The target, Peptidase S1 from Brevundimonas, has the sequence: MKSLFLTAGAVALALCASSASAQQTINLSAGFLPDPVEVDIYSGGPNDASDLGGSCVGSIAGSPDVVVNFRSQGGALSFSHVSGGDTSLIINGPDGRYYCNDDSNGLNPVLTWGSAPSGQYDVWVGAVGEPTGGTLLISESPL

The starting binder, a nanobody, has the sequence: QVQLQESGGGLVQAGGSLRLSCAASGNISSRSYTGWYRQAPGKEREFVAAIISTTKTFYADSVKGRFTISRDNAKNTVYLQMNSLKPEDTAVYYCASGARYYWGQGTQVTVSS

Modelled complex:
């Protein structure tokens, strides 16, 4: 399951422990509105994304910041994190592979599928510099 | 494809104001974000401001409260209003749209003391 809980997992009368960072899950089908979907995400975490290999960089949380379940019709899907700081974007796609972008010379990272598969996209926003707040955009148009 | 053209740069005294424009042409969504970046001599290009909607804007700490980014969708143009300019704001200012595939040629801003 992939629900983000502001109050996830509460048991009646019993204390229900939640993770220190709340994870958010978004379910989208092709043609979604609003487009783009906007999710406020603070970058960073204790883990080094370079351990994933490839072009992955930045400090990331232990769990995805956002999980997106997308029901595709074969069109495009793009993700970008817009912020005033230096961030990276790490996505584990439905195929299980990690995709990374860190256009970190003060640029905002973008990852785009030209023909996006249906399934689960686990999204992290990494801090390349100091952690910063920003907005994750999810769109079927170029970002 | 998209083409971007910056304008509005120039020489201004410290404390003055300038408004930069970034006019876009081509097939770009009016909801695509646009950003302003700058590069001073000998330094790397740095983020200045971005707009994704009329209610979602972002600024580098060094310009907050002095610079305002806005969009005129009818003219397909993004503006950067720069007030209370300082000599350290001297740089070539670039606009970018989309996934950084679309950059302008840059406009020089020089702030004299």
């Amino acid at each position: 399951m992939k629900s983000l809980f502001l109050t996830a997992g509460a048991v009646a009368l019993a204390l229900c422990a939640s993770s220190a960072s709340a994870q958010q899950t978004i379910n989208l089908s092709a043609g979604f509105l609003p487009d783009p979907v906007e999710v406020d995400i603070y970058s960073g975490g204790p883990n080094d994304a370079s351990d994933l290999g490839g072009s992955c960089v930045g400090s990331i949380a232990g769990s995805p910041d956002v999980v997106v379940n997308f029901r595709s019709q074969g069109g495009a899907l793009s993700f970008s994190h817009v912020s005033g700081g230096d961030t990276s974007l790490i996505i584990n796609g439905p195929d299980g592979r990690y995709y990374c972008n860190d256009d970190s010379n003060g640029l905002n990272p973008v990852l785009t599928w030209g023909s996006a598969p249906s399934g689960q996209y686990d999204v992290w926003v990494g801090a390349v510099g100091e952690p910063t707040g920003g907005t994750l955009l999810i769109s079927e148009s170029p970002l | 494809q998209v083409q971007l053209q910056e304008s509005g740069g120039g020489l201004v005294q410290a404390g003055g104001s300038l408004r930069l424009s970034c006019a876009a042409s081509g097939n770009i969504s009016s909801r695509s974000y646009t950003g302003w970046y700058r590069q001073a001599p000998g330094k790397e290009r740095e983020f200045v401001a971005a707009i994704i909607s009329t209610t979602k804007t972002f600024y580098a700490d060094s310009v907050k409260g002095r610079f305002t980014i806005s969009r005129d969708n009818a003219k397909n143009t993004v503006y950067l209003q720069m007030n209370s300019l300082k000599p350290e704001d001297t740089a070539v200012y670039y606009c970018a749209s989309g996934a950084r595939y679309y950059w302008g040629q840059g406009t020089q801003v020089t702030v004299s003391s």

The site combines target strands, carrying the hydrophobic V82 and L137, the acidic E38 and D40, and G133 to T135, with loops that include P36, S83, G84, L107, N108, P142 and L143. Numbering is sequential along each chain and follows no antibody scheme. All structures and outcomes here are computed rather than measured.

The first trial edits the binder from R to S at position 31, in CDR1, and R to Q at position 100, in CDR3. R31 lies against target D35 and P36, hydrogen bonding to the D35 backbone, while R100 forms a salt bridge with target D103 and touches L107. After these edits, the binder shows a large predicted gain in affinity, and it becomes the current lead. S31 makes no lasting contact, but Q100 rests against target L107, N108 and V110 and hydrogen bonds to the N108 backbone. Binder Y33 also gains a hydrogen bond to N108. A neutral amide may suit this loop better than arginine, although neither edit is tested alone.

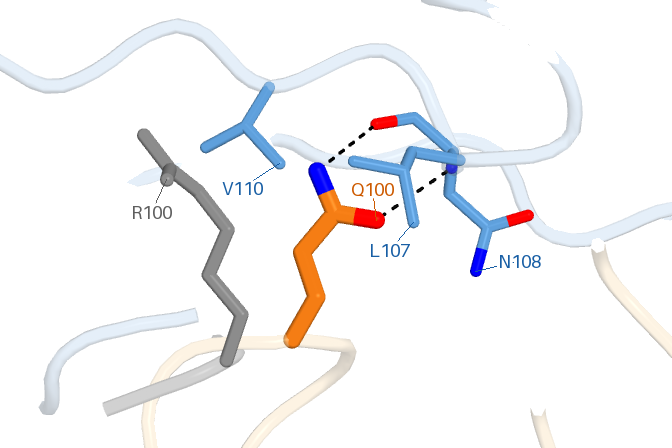
R to Q at position 100 beside target L107, N108 and V110, with the old binder laid onto the new pose (old side chain gray, new orange, target residues blue). The close-ups each come from a single predicted structure, whose polar contacts are dashed; the discussion ignores those that don't recur across predictions.

The second trial makes S to G at position 32 and I to L at position 52, in CDR2. S32 grazes target P36 and E38, and I52 contacts target E38, V82, T135 and L137. Relative to the current lead, the variant is predicted to bind better, and both edits are kept. G32 remains peripheral, and L52 retains all but the L137 contact. The contacts do not readily explain the gain.

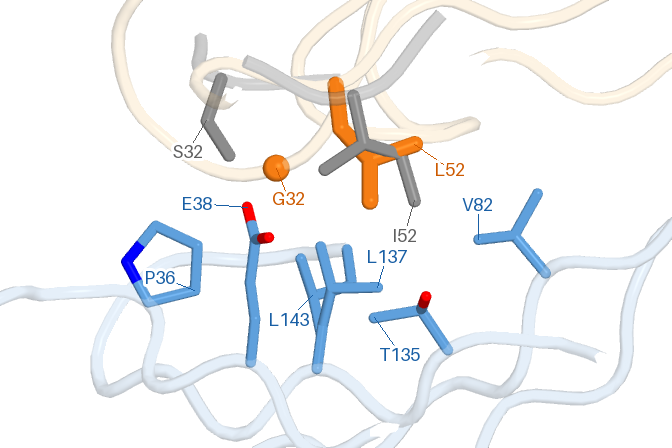
I to L at position 52 and S to G at position 32, with target P36, E38, V82, T135 and L137.

The third trial makes Y to Q at position 59, in CDR2, and G to W at position 98, in CDR3. Y59 only brushes target G84, as G98 does target P142 and L143. The variant is expected to bind far less tightly than the current lead and is set aside. The same faint contacts persist, so the cost may lie in the binder's own loop conformations.

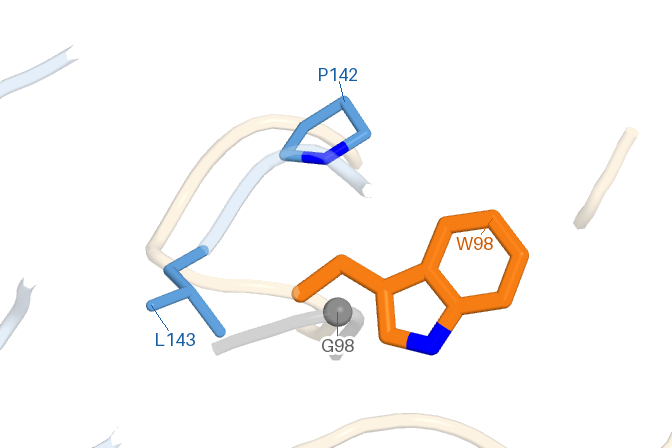
G to W at position 98, with target P142 and L143.

The fourth trial pairs F to Y at position 58, in CDR2, with G to E at the marginal position 98. F58 lies across target V82, S83, G134 and T135. Against the current lead, predicted binding is much weaker, and the variant cannot be placed reliably on the target. Position 98 is shared with the previous trial, which suggests, without proving, that its glycine matters.

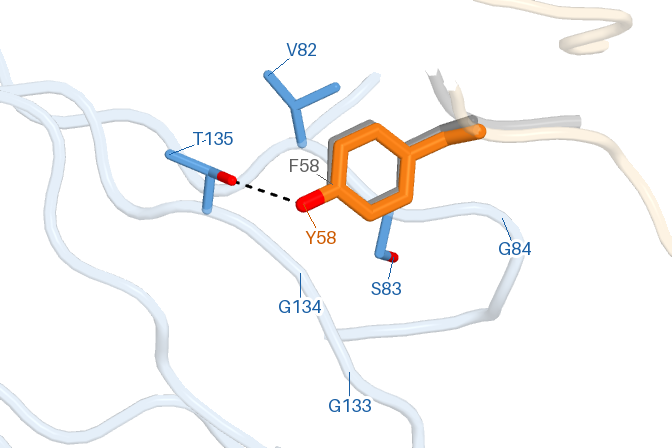
F to Y at position 58, with target V82 to G84 and G133 to T135.

The fifth trial makes Y to K at position 33, in CDR1, and Y to W at position 101, in CDR3. Y33 covers target V82 and L137 and hydrogen bonds to N108, while Y101 leans on target P142. Predicted binding drops sharply, leaving no dependable model of the complex. Lysine would put a charge on a hydrophobic patch, though the larger ring at 101 could also contribute.

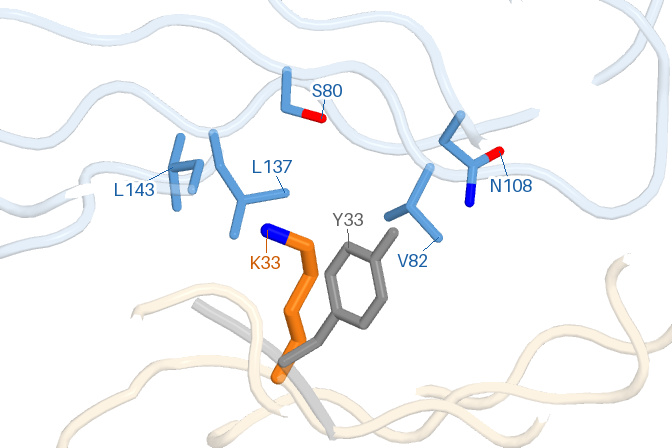
Y to K at position 33, laid onto the earlier pose, with target V82, N108 and L137.

The sixth trial makes Y to W at the same position 33 and A to S at position 50, a CDR2 residue that just reaches target V82. The prediction is far worse than for the current lead. W33 keeps target V82 but loses L137 and the N108 hydrogen bond, and binder F58 loses target T135. Tyrosine's combination of ring and hydroxyl appears hard to replace, although both trials at 33 include a second edit.

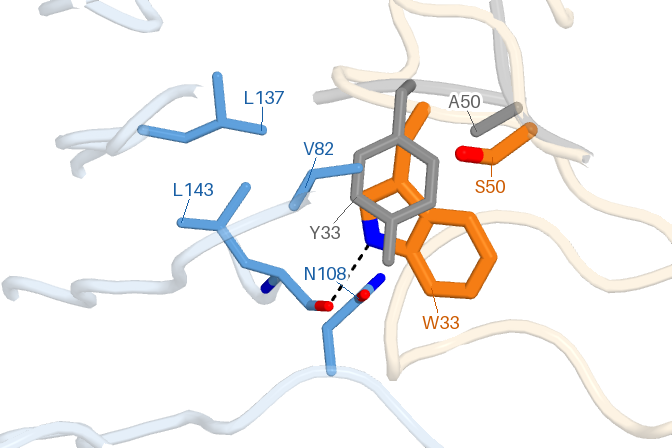
Y to W at position 33 and A to S at position 50, with target V82, N108, L137 and L143.

The seventh trial makes G to L at position 32, which skims target P36, L137 and L143, and F to T at position 58, whose ring spans target V82, S83, G134 and T135. After these edits, the binder shows a large predicted loss in affinity and has no well-defined placement. Threonine may cover too little surface, or leucine may crowd CDR1.

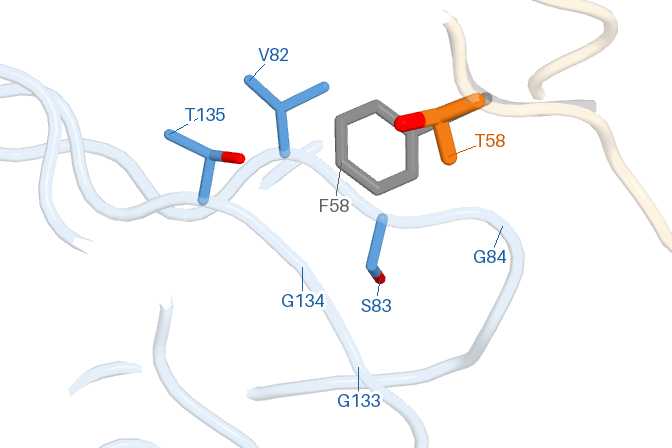
F to T at position 58, with target V82 to G84 and G133 to T135.

The eighth trial makes F to Y at position 58 alone, over the same patch. Relative to the current lead, the variant is predicted to bind better, and the edit is carried forward. Y58 preserves the ring's contacts and adds hydrogen bonds to the backbone of target G134 and T135 and to the T135 side chain. The hydroxyl probably satisfies polar groups that phenylalanine could only cover. This points to glutamate at 98 as the liability in the fourth trial.

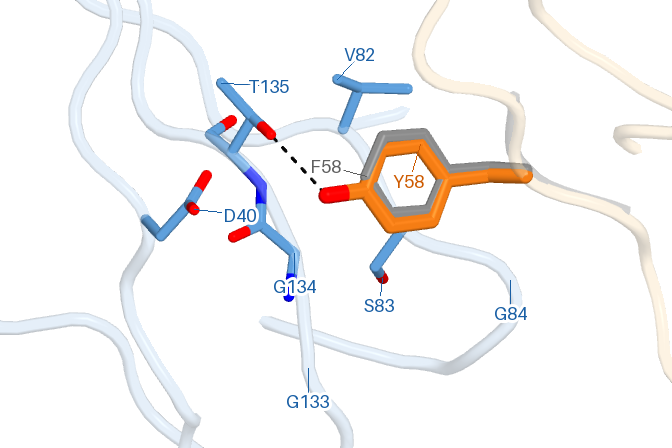
F to Y at position 58, with target D40, V82, S83, G134 and T135.

The ninth trial makes S to G at position 53, in CDR2, and G to D at position 98. S53 hydrogen bonds to target E38, and G98 lies at the fringe of target P142 and L143. The variant is expected to bind far less tightly than the current lead. No reliable complex emerges, and either edit could be responsible.

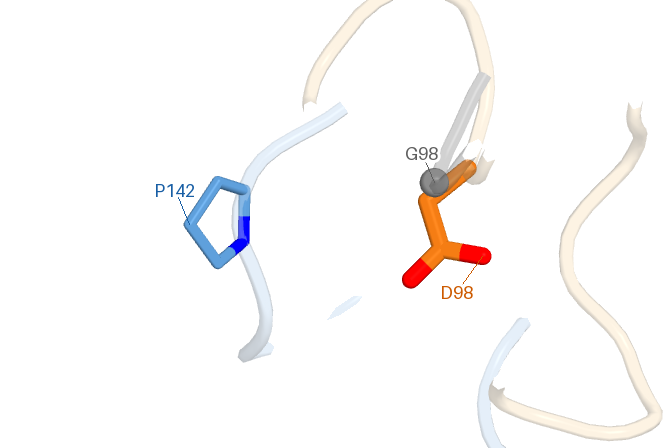
G to D at position 98, laid onto the earlier pose, with target P142.

The tenth trial combines S to G at position 53 with T to S at position 54. Both original residues hydrogen bond to target E38, and T54 also presses against it. Against the current lead, modelled binding is much weaker. Neither new residue holds a contact, although binder K56 gains a salt bridge to E38. That pairing apparently cannot replace the hydroxyls around the carboxylate.

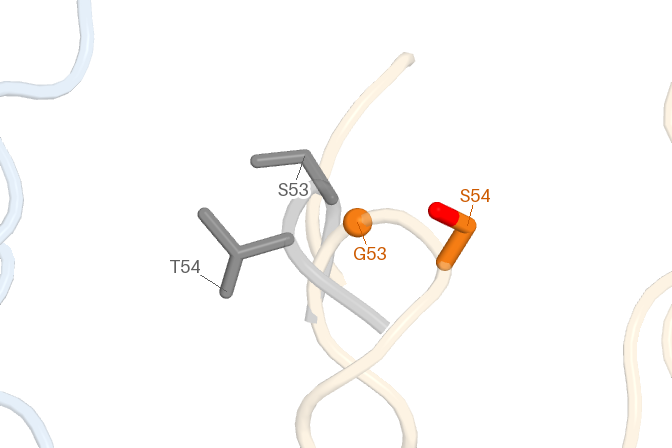
S to G at position 53 and T to S at position 54, with the old binder laid onto the new pose.

The eleventh trial makes A to L at position 99, in CDR3, where alanine sits against target L143. Predicted binding drops steeply. L99 contacts target S80 and L137 instead, and binder framework residue F47 loses target V82. The larger side chain probably shifts the binder, so a hydrophobic neighborhood need not reward more hydrophobic bulk.

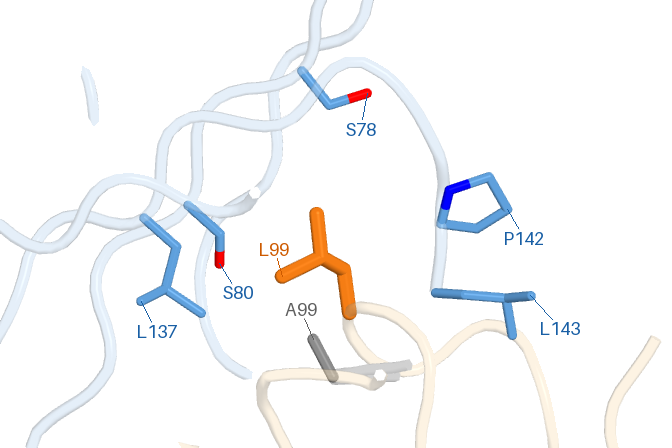
A to L at position 99, with target S80, L137 and L143.

The twelfth trial isolates G to D at position 98, which scarcely meets target P142 and L143. The prediction is far worse than for the current lead, with no trustworthy binding geometry. Since the tryptophan and glutamate variants also fare poorly, CDR3 probably depends on glycine's small size or backbone freedom.

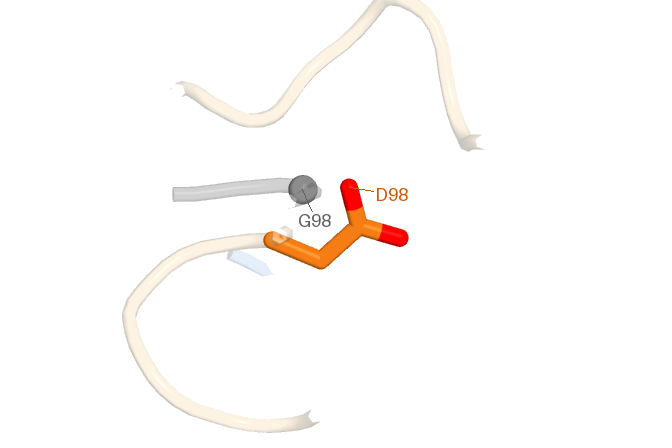
G to D at position 98, with no target residue close enough to draw.

The thirteenth trial isolates T to S at position 54, a partner of target E38. After this edit, predicted affinity is about level with the current lead, which stays unchanged. S54 hydrogen bonds to E38 through both side chain and backbone, while binder S53 loses its bond. Either hydroxyl residue seems adequate at 54, which implicates glycine at 53 in the tenth trial.

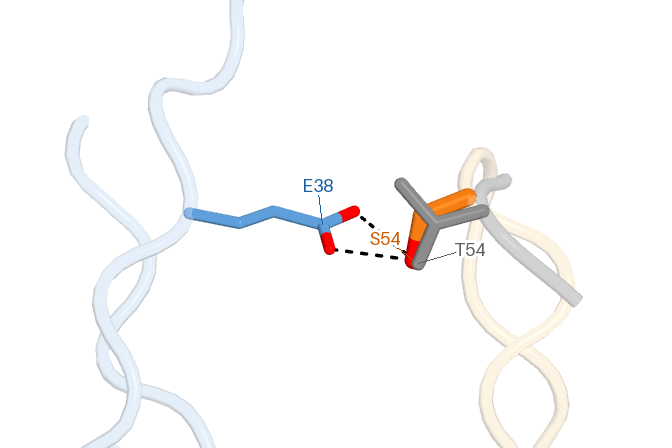
T to S at position 54, with target E38.

The fourteenth trial joins T to S at position 54, beside target E38, with A to L at position 99, beside target L143. Relative to the current lead, the variant is predicted to bind far worse. S54 holds E38, and L99 reaches target S80, L137 and L143, but binder F47 again loses target V82. Given the single edits, leucine is the likely cause, even with the L143 contact retained.

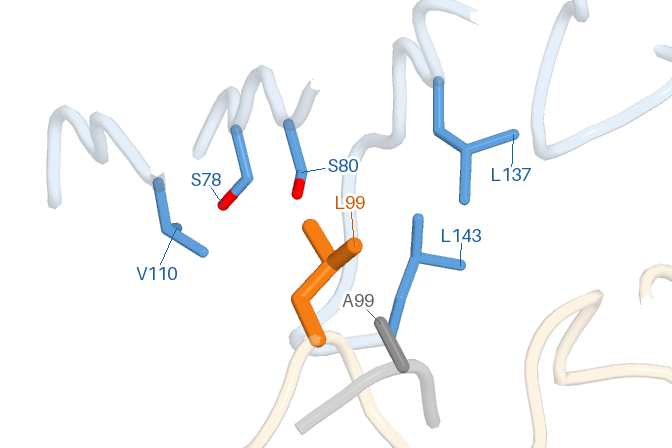
A to L at position 99, with target S80, V110, L137 and L143.

The fifteenth trial makes S to G at position 53 and A to L at position 99, replacing partners of target E38 and L143 respectively. The variant is expected to bind less tightly than the current lead. G53 makes no lasting contact, L99 moves onto target V82, and binder Y33 leaves target V82 and N108 for P36 and E38. This rearrangement may partly compensate, since the loss is milder than with leucine alone.

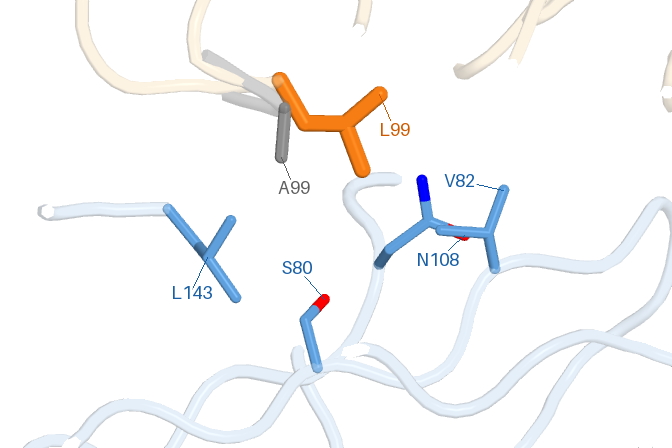
A to L at position 99, with target S80, V82, N108 and L143.

The sixteenth trial makes Y to S at position 58 and A to Y at position 99. Y58 covers target V82 and S83 and hydrogen bonds to G134 and T135, while A99 meets target L143. Against the current lead, predicted binding is much weaker, and the binder's placement is uncertain. Removing the ring at 58 and crowding 99 are both plausible causes.

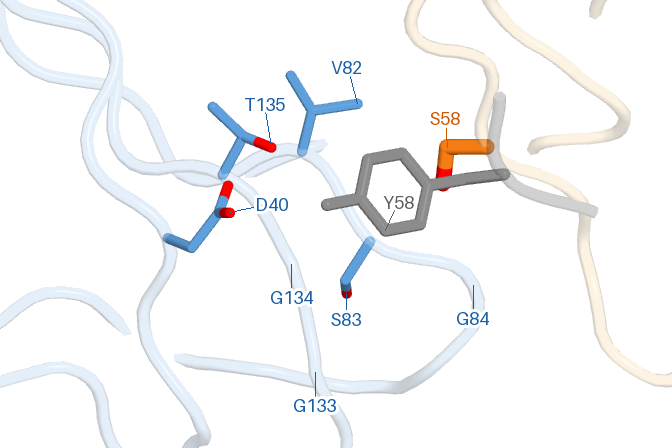
Y to S at position 58, with target D40, V82, S83, G134 and T135.

The best design is that of the eighth trial, predicted to bind far better than the start through a confidently modelled interface. It carries R to S at position 31, S to G at 32, I to L at 52, F to Y at 58 and R to Q at 100.

Its sequence is: QVQLQESGGGLVQAGGSLRLSCAASGNISSSGYTGWYRQAPGKEREFVAAILSTTKTYYADSVKGRFTISRDNAKNTVYLQMNSLKPEDTAVYYCASGAQYYWGQGTQVTVSS

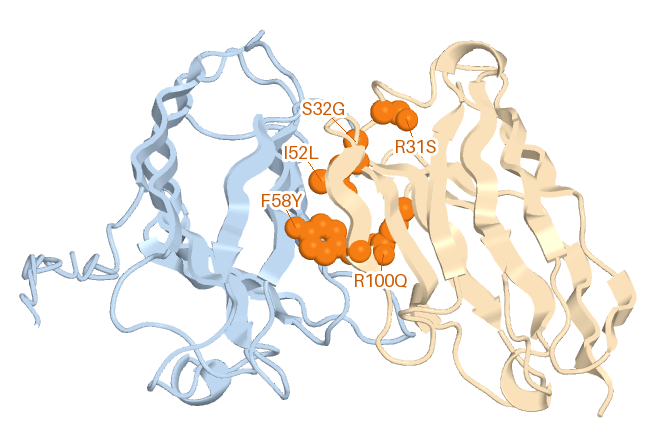
The final complex, with the target pale blue, the binder pale orange and side chains that differ from the start as orange spheres.

The predictions favor a binder that covers the hydrophobic surface around target V82 while satisfying the polar groups beside it. Tyrosine at 58, bonding to target G134 and T135, has the clearest support, and tyrosine at 33 appears to serve similarly at target N108. Target E38 favors small hydroxyl residues, with serine at 53 and threonine or serine at 54, while binder K56 pairs with target D40. Binder Y37, R45, Q100 and W103 surround target L107, and binder F47 and L52 help cover V82, although the edits at 31, 32, 52 and 100 are supported only in pairs. In CDR3, the predictions favor keeping glycine at 98 and alanine at 99. They disfavor bulk at either position, an acidic residue at 98, glycine at 53, and the tested combinations that remove tyrosine at 33 or the ring at 58.